The target is a transposase family protein from Limosilactobacillus reuteri, and the chain shown may be only one domain of it.

Target sequence: MDNDTRTLLNLTDPHLNFPHHWLKYKTIKKVRLAQISCTLSYTPRACPNCGVINRGQILKYGFYQAKHKYGQFRAQPLMLLVKTQRFQCPDCHTTFNATSYLF

Starting nanobody (VHH), numbered sequentially along the chain shown: QVQLVESGGGLVQAGDSLRLSCAASGLTSSIKFLGWFRQAPGREREFVASIKRDGTTSYGTDSVKGRFAISRDNAKNTMYLQMNSLKPEDTAVYYCAATVIEGYDDAEQYWGQGTQVTVSS

Folding the sequences together gives this model.
């Protein structure tokens, strides 16, 4: 994704990473929509469930595919397909997802 | 800055109870978690329990969850750890900690000096 497109769509979270072929058009239930694919991942500073600081013990734990309605792209409804990193906290034995201030 | 002072440690017999207290002062409005950690000789510091400002609790091991209860008095900026059915393996220095989280990836943690809990058989 080029910088102008990223700025226009306000996709400002630096933890969003876009693959080379990030744009597809699909028809779902007779509606044509734009789909933008990306990955949301980072190293969390602490567990959001128990507050333990991450010193390397919080592990990546697969991905969750999130879908977000995100306005329009070139006059078509826009869906973000966000491959969201999951984490496992060994201290409180819970899992959690990466988050973004954009959605 | 957050300052933390623990109290309530001591020497007890197996099966006894103790109540630990942690008084927080300074920039306490920024604290998202208050928690207890413990460190036995020759072991790494381990998470015992934590409590959010809203009262949500988390516990470390299953052996702790059934015997220990964390609570919080937001008006006094004080947190408590009720420890019941104490066992010799609970012998450790217990540390109070405060976690400040701002945004999704910014966090700091503050520590007390610790209070000794010794459980004799």
């Amino acid at each position: 994704m080029d910088n102008d497109t990223r700025t226009l769509l306000n996709l400002t979270d630096p933890h969003l990473n876009f693959p080379h072929h990030w744009l597809k058009y699909k028809t779902i239930k007779k509606v044509r929509l734009a789909q933008i694919s990306c990955t949301l991942s980072y190293t969390p500073r602490a567990c959001p469930n128990c507050g333990v600081i991450n010193r390397g013990q919080i592990l990546k734990y697969g991905f969750y595919q999130a879908k977000h309605k995100y306005g329009q792209f070139r006059a078509q409804p826009l869906m973000l397909l966000v491959k969201t990193q999951r984490f496992q906290c060994p201290d409180c034995h819970t899992t959690f997802n990466a988050t973004s201030y954009l959605f | 800055q957050v300052q933390l002072v623990e109290s309530g440690g001591g020497l007890v017999q197996a099966g006894d109870s103790l109540r630990l207290s942690c008084a927080a002062s300074g920039l306490t409005s920024s604290i998202k978690f208050l928690g207890w950690f413990r460190q036995a000789p020759g072991r790494e510091r381990e998470f015992v329990a934590s409590i959010k400002r809203d009262g949500t609790t988390s516990y470390g091991t299953d052996s702790v969850k059934g015997r220990f209860a964390i609570s919080r008095d937001n008006a006094k900026n004080t947190m408590y750890l009720q420890m019941n059915s104490l066992k010799p393996e609970d012998t450790a220095v217990y540390y109070c900690a405060a976690t400040v989280i701002e945004g999704y990836d910014d966090a700091e943690q503050y520590w007390g000096q610790g209070t000794q809990v010794t459980v004799s058989s």

The structures and binding outcomes described here were all computed by models, not measured, so experiments might show something different.

The first design combined three mutations: F33N in CDR1, and Y104W and Q109F in CDR3. Think of F33N, Y104W and Q109F together as a large predicted downgrade to binding. In the parent sequence, F33 packed against the target's P48, N49, C50 and G51. Y104 hydrogen-bonded to the target's D13 and lay against H15, Y42 and Y101, while Q109 packed on I53. The model could not place the variant with confidence, so its new contacts are unknown. One plausible contributor was N33, a polar side chain where an aromatic one had covered the 48–51 loop. The parent sequence was kept.

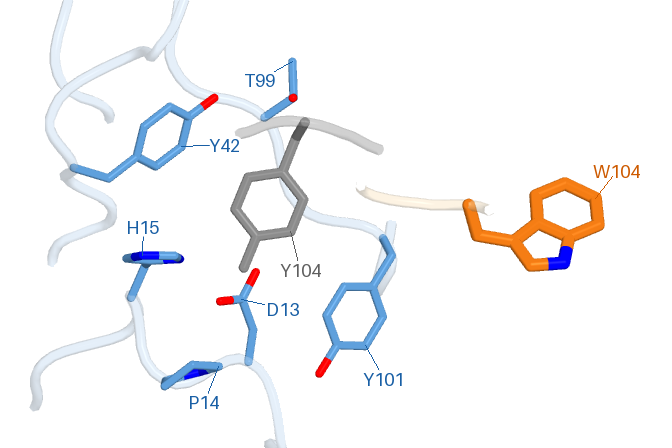
Y104W on the binder, laid onto the parent's pose, with the old side chain in gray, the new one in orange and the target's D13, H15, Y42 and Y101 among the residues in blue. These views use one predicted model apiece and draw its polar contacts as dashes; the description keeps to bonds found in a majority of the models.

The next design changed two CDR3 positions, G103S and D105T. The G103S/D105T variant was predicted to bind the target more avidly than the parent sequence. Neither G103 nor S103 held a steady contact with the target. D105 had only grazed the target's H15 and R45, whereas T105 packed on Y42, and the backbone of neighboring Y104 gained a hydrogen bond with the backbone of R45. Losing a negative charge may have let position 105 settle against the aromatic Y42, though the two mutations were not separated. Both were carried forward.

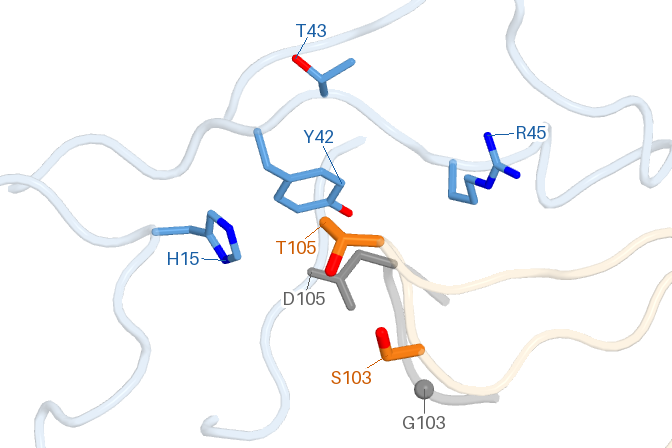
D105T and G103S on the binder, near the target's H15, Y42, T43 and R45.

S58R in CDR2 was then paired with D106T in CDR3. After S58R and D106T, the predicted affinity for the target was about the same. S58 had hydrogen-bonded through its side chain to the backbone of the target's N49 and packed on C50. R58 gave up that bond but spread over N49, C50, C92 and T94. Position 106 made only marginal contact with R45 before and after. The longer arginine probably repaid the lost bond with wider packing. With no gain predicted, the parent sequence stayed as it was.

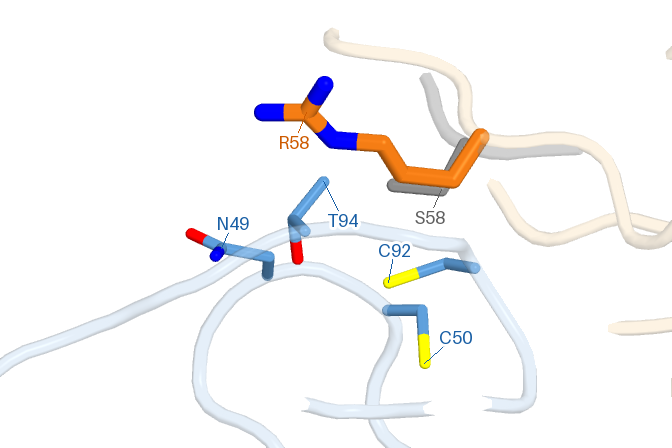
S58R on the binder, beside the target's N49, C50, C92 and T94.

V100I and Y104Q, both in CDR3, made up the following design. The V100I/Y104Q variant's predicted binding to the target outperformed the parent sequence. Position 100 had no steady target contact with either residue. At 104, the tyrosine's hydrogen bond to D13 and its packing on H15 disappeared. Q104 still packed on the target's Y42, kept the backbone pairing with R45, and added a side-chain hydrogen bond to the backbone of the target's T99. Glutamine's polar amide presumably suited this partly polar patch, although V100I may also have mattered. Both mutations joined the parent sequence.

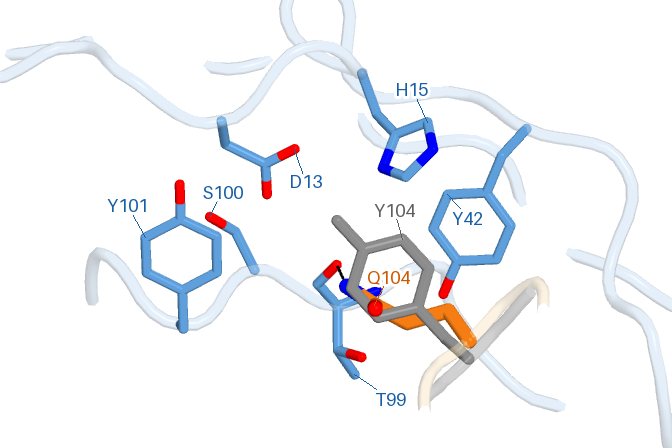
Y104Q on the binder, near the target's D13, H15, Y42 and T99.

F33M in CDR1 came together with S50G in CDR2. This pair was predicted to weaken binding severely. M33 still touched N49, C50 and G51 on the target but lost P48. S50 had used its side chain to hydrogen-bond to the backbone of C50, and G50 made no steady contact. The binder's F47 also lost its packing on V52, and S58 its packing on C50. Q109 gained a hydrogen bond to the backbone of G51, which evidently did not compensate. Glycine has no side chain with which to replace the serine's bond, a likely part of the loss. Neither mutation was kept.

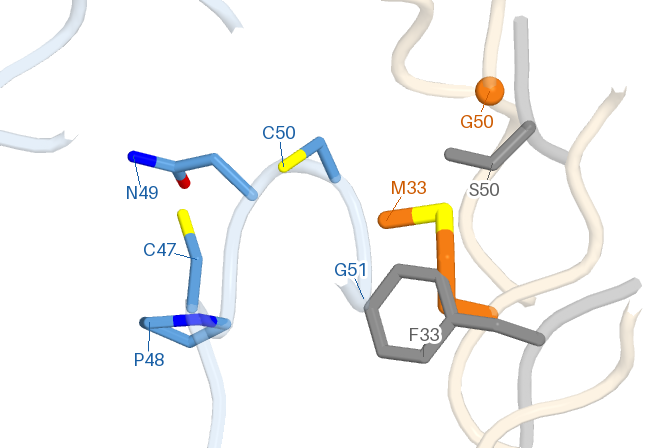
F33M and S50G on the binder, against the target's P48, N49, C50 and G51.

Another design carried S58M in CDR2 with A107F and Q109Y in CDR3. Variant S58M/A107F/Q109Y was computationally annotated as strongly affinity-lowering. In the parent sequence, S58 bonded to the backbone of N49 and packed on C50, A107 packed on the target's R45 and paired with it through its own backbone, and Q109 packed on I53. No trustworthy placement emerged for the variant. Methionine cannot make the serine's hydrogen bond, and two small or polar CDR3 residues had become bulky aromatics; any of these could have contributed. The parent sequence was unchanged.

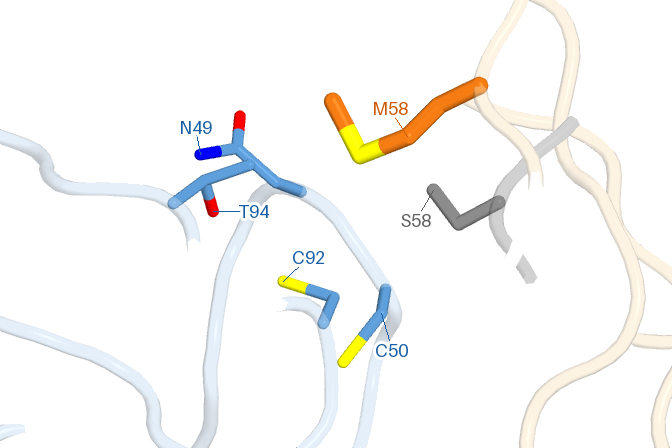
S58M on the binder, beside the target's N49, C50, C92 and T94.

Two neighbors in CDR3 changed next, Q104M and T105W. Think of Q104M with T105W as a plain downgrade to predicted binding. M104 kept its packing on the target's Y42 and added T99, but the backbone pairing with R45 and the side-chain bond to the backbone of T99 were both gone. W105 moved from Y42 to H15. Methionine offers no hydrogen-bonding group like glutamine's amide, which may explain part of the drop. The parent sequence kept Q104 and T105.

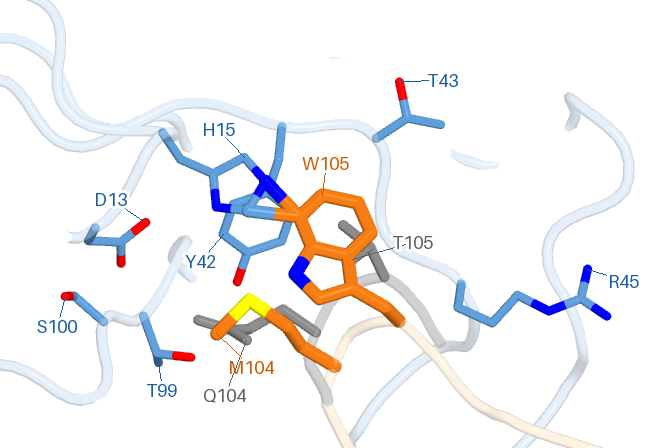
Q104M and T105W on the binder, near the target's H15, Y42, R45 and T99.

A107W and Q109E, also in CDR3, were tested together. The A107W/Q109E variant was predicted to bind the target much less avidly than the parent sequence. A107 had packed on the target's R45 and formed a backbone hydrogen bond to it; Q109 had packed on I53. The model's placement of the variant was too uncertain to say what replaced those contacts. A likely difficulty was size at 107, where tryptophan is far larger than alanine, but a negative charge near the nonpolar I53 could also have hurt. Both mutations were set aside.

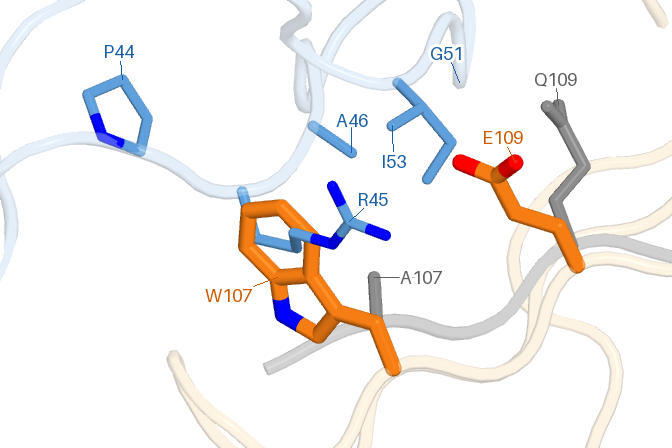
A107W and Q109E on the binder, laid onto the parent's pose, near the target's R45, A46, G51 and I53.

K52H in CDR2 was joined by E102R in CDR3. After K52H and E102R, the predicted affinity for the target was higher. The contacts do not readily explain why. K52 had hydrogen-bonded through its side chain to the backbone of the target's P48, and H52 held no steady contact. Position 102 touched nothing steadily before or after. The one gain was at the unmutated I101, which now packed on the target's A46. The bond from K52 was therefore apparently dispensable. H52 and R102 entered the parent sequence.

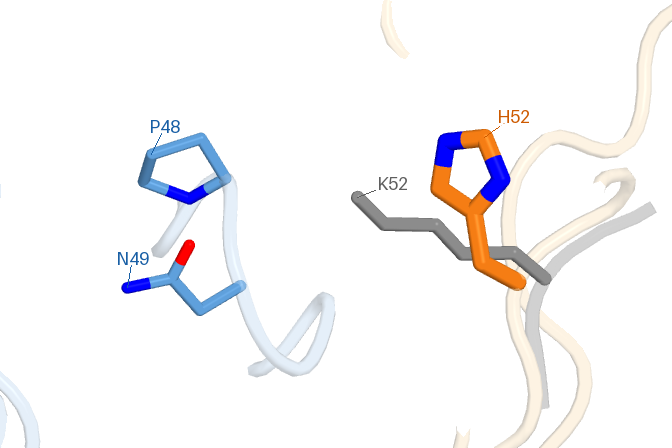
K52H on the binder, near the target's P48 and N49.

S50A in CDR2 and T105K in CDR3 formed the following pair. The S50A/T105K variant's predicted binding to the target fell far short of the parent sequence. A50 packed on the target's C50 but lost the side-chain hydrogen bond to its backbone, and S58 lost its packing on the same residue. K105 left Y42, yet gained a hydrogen bond to H15, packing on H15 and a backbone hydrogen bond to R45. These extra contacts did not rescue the design. Alanine lacks the serine's hydroxyl, so the missing bond was probably costly. The parent sequence kept S50 and T105.

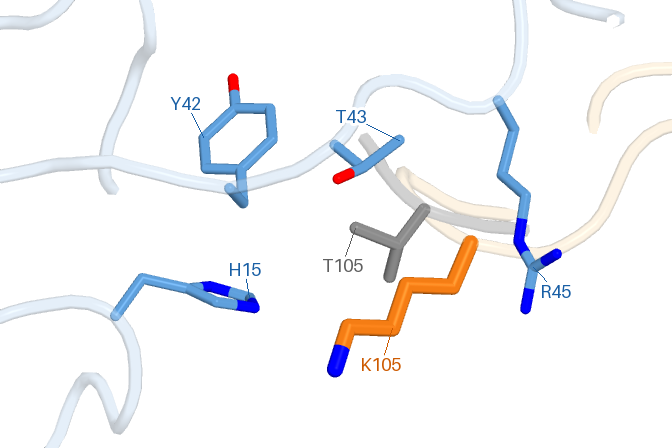
T105K on the binder, near the target's H15, Y42 and R45.

S50Q in CDR2 was then combined with A107S in CDR3. Together, S50Q and A107S were predicted to weaken binding greatly. S50 had bonded to the backbone of the target's C50, and A107 had both packed on R45 and paired with it through its backbone. The modelled pose was not reliable enough to show the new contacts. Glutamine is polar like serine but considerably longer, so it may not have fitted where the small side chain did. The share owed to A107S is unknown. Neither mutation was adopted.

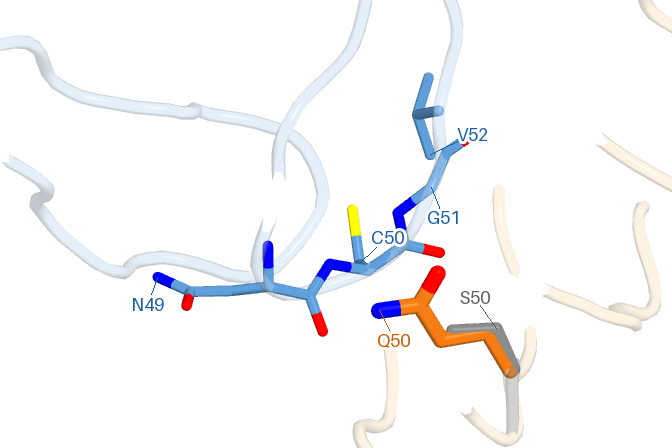
S50Q on the binder, laid onto the parent's pose, near the target's N49, C50, G51 and V52.

The next design held Y59M in CDR2 plus I101L and T105L in CDR3. Variant Y59M/I101L/T105L was annotated by prediction as affinity-enhancing. Position 59 still only skimmed the target's D91, C92 and H93. L101 traded packing on A46 for light contact with A46, C47 and P48, while L105 stayed on Y42. The unmutated Q104 shifted most: it gave up its bonds to T99, hydrogen-bonded to Y42, and packed on P48 and F96. A107 lost its packing on R45. Leucine's greater hydrophobicity may have suited Y42, but the three effects cannot be separated. All three were carried forward.

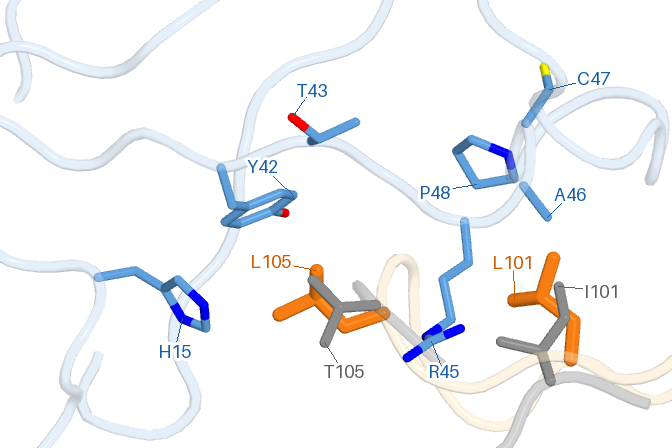
T105L and I101L on the binder, near the target's Y42, R45, A46 and P48.

Q104E and Q109V, both in CDR3, came next. Think of Q104E with Q109V as a large predicted downgrade to binding. Q104 had hydrogen-bonded to the target's Y42 and to the backbone of N97, and had packed on Y42, P48 and F96. E104 kept only the Y42 packing and the backbone pairing with R45. V109 still packed on I53, and L105 gained H15. Exchanging a neutral amide for a negative charge probably cost the 104 contacts, though Q109V could have added to the loss. The parent sequence remained in place.

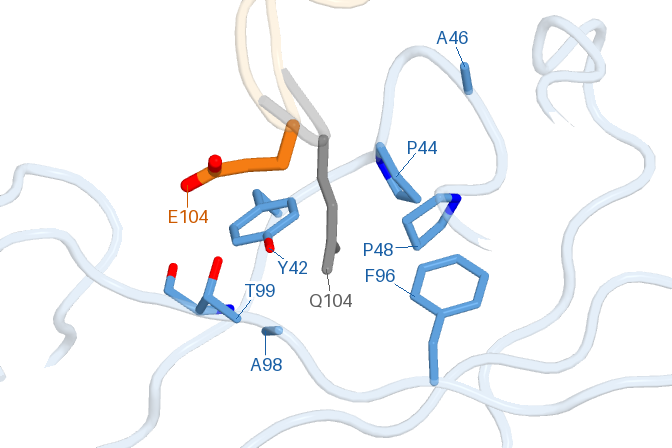
Q104E on the binder, near the target's Y42, P48, F96 and T99.

F33L in CDR1 was tested with L105R in CDR3. The F33L/L105R variant was predicted to bind the target far less avidly than the parent sequence. L33 packed only on C50 and G51, losing P48 and N49. R105 kept Y42 and gained both packing on and a hydrogen bond to H15, L101 gained packing on P48, and Q109 bonded to the backbone of G51. The prediction fell despite these gains. Leucine has no aromatic ring to cover the loop as phenylalanine did, a likely reason. Both mutations were dropped.

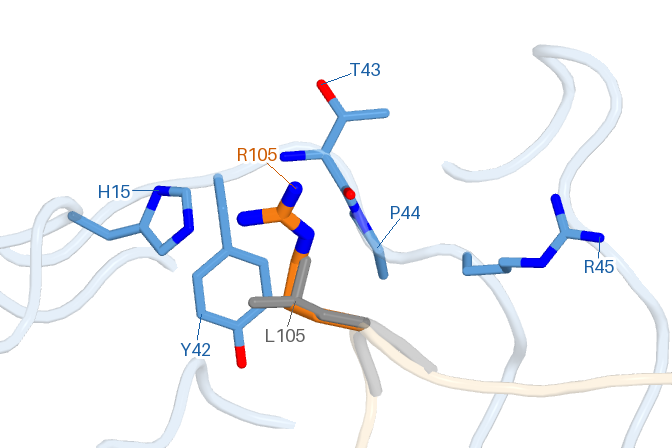
L105R on the binder, near the target's H15, Y42 and R45.

F33L returned, this time with L105I. After F33L and L105I, the predicted affinity for the target was much lower. F33's packing on P48, N49, C50 and G51 and L105's packing on Y42 were the contacts at stake, but the variant had no dependable pose to compare. Since isoleucine is close to leucine in size and hydrophobicity, suspicion falls more on F33L, without proving it. The parent sequence was retained.

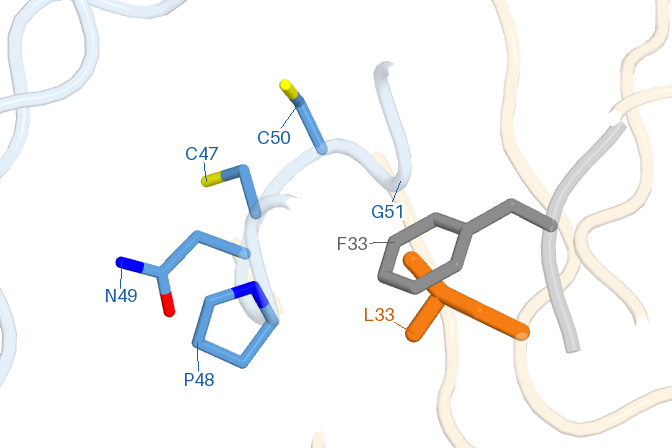
F33L on the binder, against the target's P48, N49, C50 and G51.

M59F in CDR2 was paired with Q104R in CDR3. The M59F/Q104R variant's predicted binding to the target roughly paralleled the parent sequence. F59 skimmed D91, C92 and H93 much as M59 had. R104 lost the bonds to Y42 and the backbone of N97, and the packing on P48 and F96. In return it formed a salt bridge with the target's D13 and bonded to the backbone of T99; L105 also gained H15, and A107 regained R45. The positive charge facing D13 probably offset what was lost. With no net gain, the parent sequence did not change.

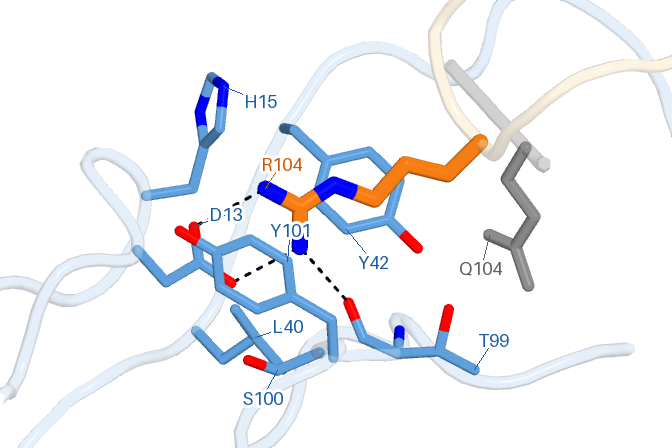
Q104R on the binder, near the target's D13, Y42 and T99.

Another pairing placed F33L beside L105P. This combination was predicted to weaken binding heavily. The same F33 and L105 contacts were put at risk, and again the model settled on no convincing arrangement. Proline restricts the backbone, so L105P may have disturbed CDR3 as well as removing the leucine from Y42. The two contributions cannot be told apart. The parent sequence kept F33 and L105.

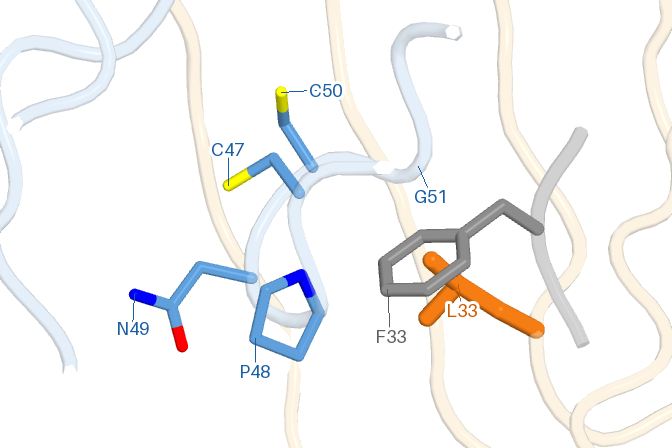
F33L on the binder, from the design with L105P, against the target's P48, N49, C50 and G51.

F33P in CDR1 and D106G in CDR3 followed. Variant F33P/D106G was annotated in the predictions as strongly affinity-lowering. D106 had made only marginal contact with the target's R45, whereas F33 packed on four loop residues. The variant's pose was again too uncertain to read. Proline is smaller than phenylalanine and not aromatic, so the loss of F33 was the likelier problem. Neither mutation was taken up.

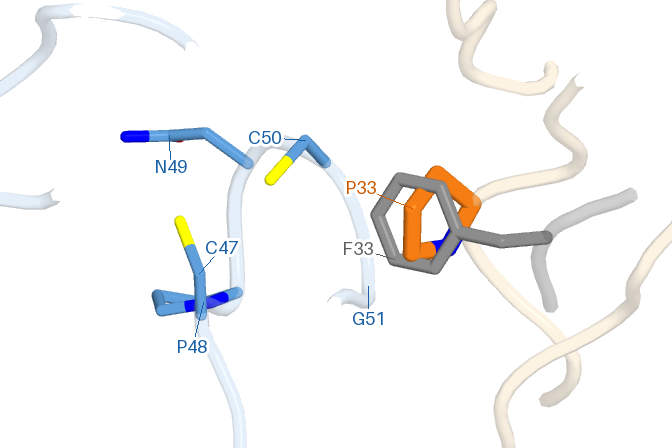
F33P on the binder, against the target's P48, N49, C50 and G51.

F33L was also combined with S58D in CDR2. Think of F33L with S58D as a large downgrade to predicted binding. Besides F33's packing, this design put at risk S58's side-chain bond to the backbone of N49 and its packing on C50. What replaced them could not be modelled with confidence. The missing aromatic ring and the new negative charge are both possible causes. The parent sequence stood.

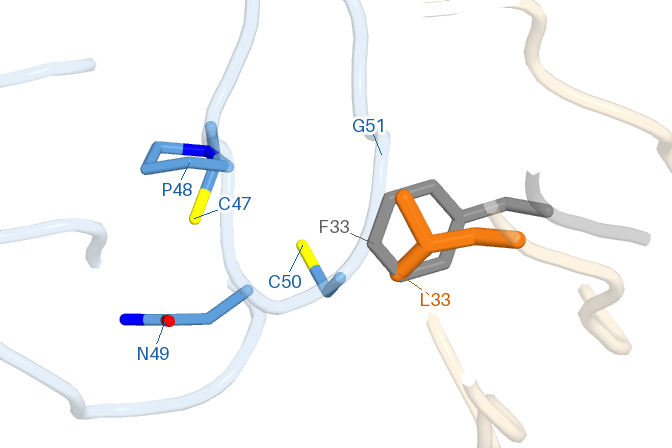
F33L on the binder, from the design with S58D, against the target's P48, N49, C50 and G51.

The overall best was therefore the design completed by Y59M, I101L and T105L. Relative to the start it carried K52H, Y59M, V100I, I101L, E102R, G103S, Y104Q and D105L, and it was predicted to bind far better than the starting nanobody.

Final sequence: QVQLVESGGGLVQAGDSLRLSCAASGLTSSIKFLGWFRQAPGREREFVASIHRDGTTSMGTDSVKGRFAISRDNAKNTMYLQMNSLKPEDTAVYYCAATILRSQLDAEQYWGQGTQVTVSS

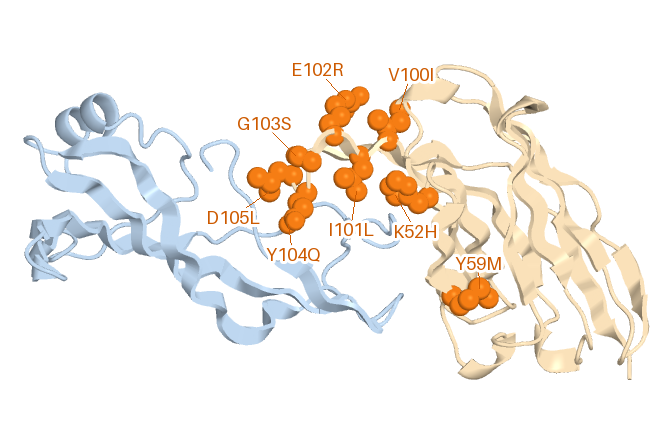
The whole final complex, with the target in pale blue, the binder in pale orange and the side chains that differ from the start as orange spheres.

This target, as modelled, wants a binder that covers its 48–51 loop and also reaches Y42. Every design was a combination, so the lessons below are what the predictions favor, not isolated effects.

At 33, they favor phenylalanine, packed on P48, N49, C50 and G51. Asparagine, methionine, leucine and proline all came with large predicted losses, and leucine did so beside four different partners. At 50, they favor a small side chain that can hydrogen-bond to the backbone of C50; glycine, alanine and glutamine each appeared in much weaker designs. Serine also served well at 58, where arginine was tolerated, while methionine and aspartate appeared only in poor combinations.

Position 104 favored a neutral, polar glutamine able to reach Y42, P48, F96 and the backbone of N97. Arginine was an acceptable alternative, probably through D13, whereas tryptophan, methionine and glutamate accompanied losses. At 105, threonine and then leucine, both packed on Y42, accompanied gains. The failures there all had a second suspect change, so they say less about 105 itself.

Alanine at 107 and glutamine at 109 are best left alone: every design that altered either was predicted to be much weaker, though never with that change by itself. Position 52 was more forgiving, since histidine accompanied a gain despite a lost hydrogen bond. The things to avoid, then, are giving up the aromatic ring at 33, losing the small hydroxyl at 50, placing a negative charge at 104, and trusting a few new contacts to make up for losses at the 48–51 loop.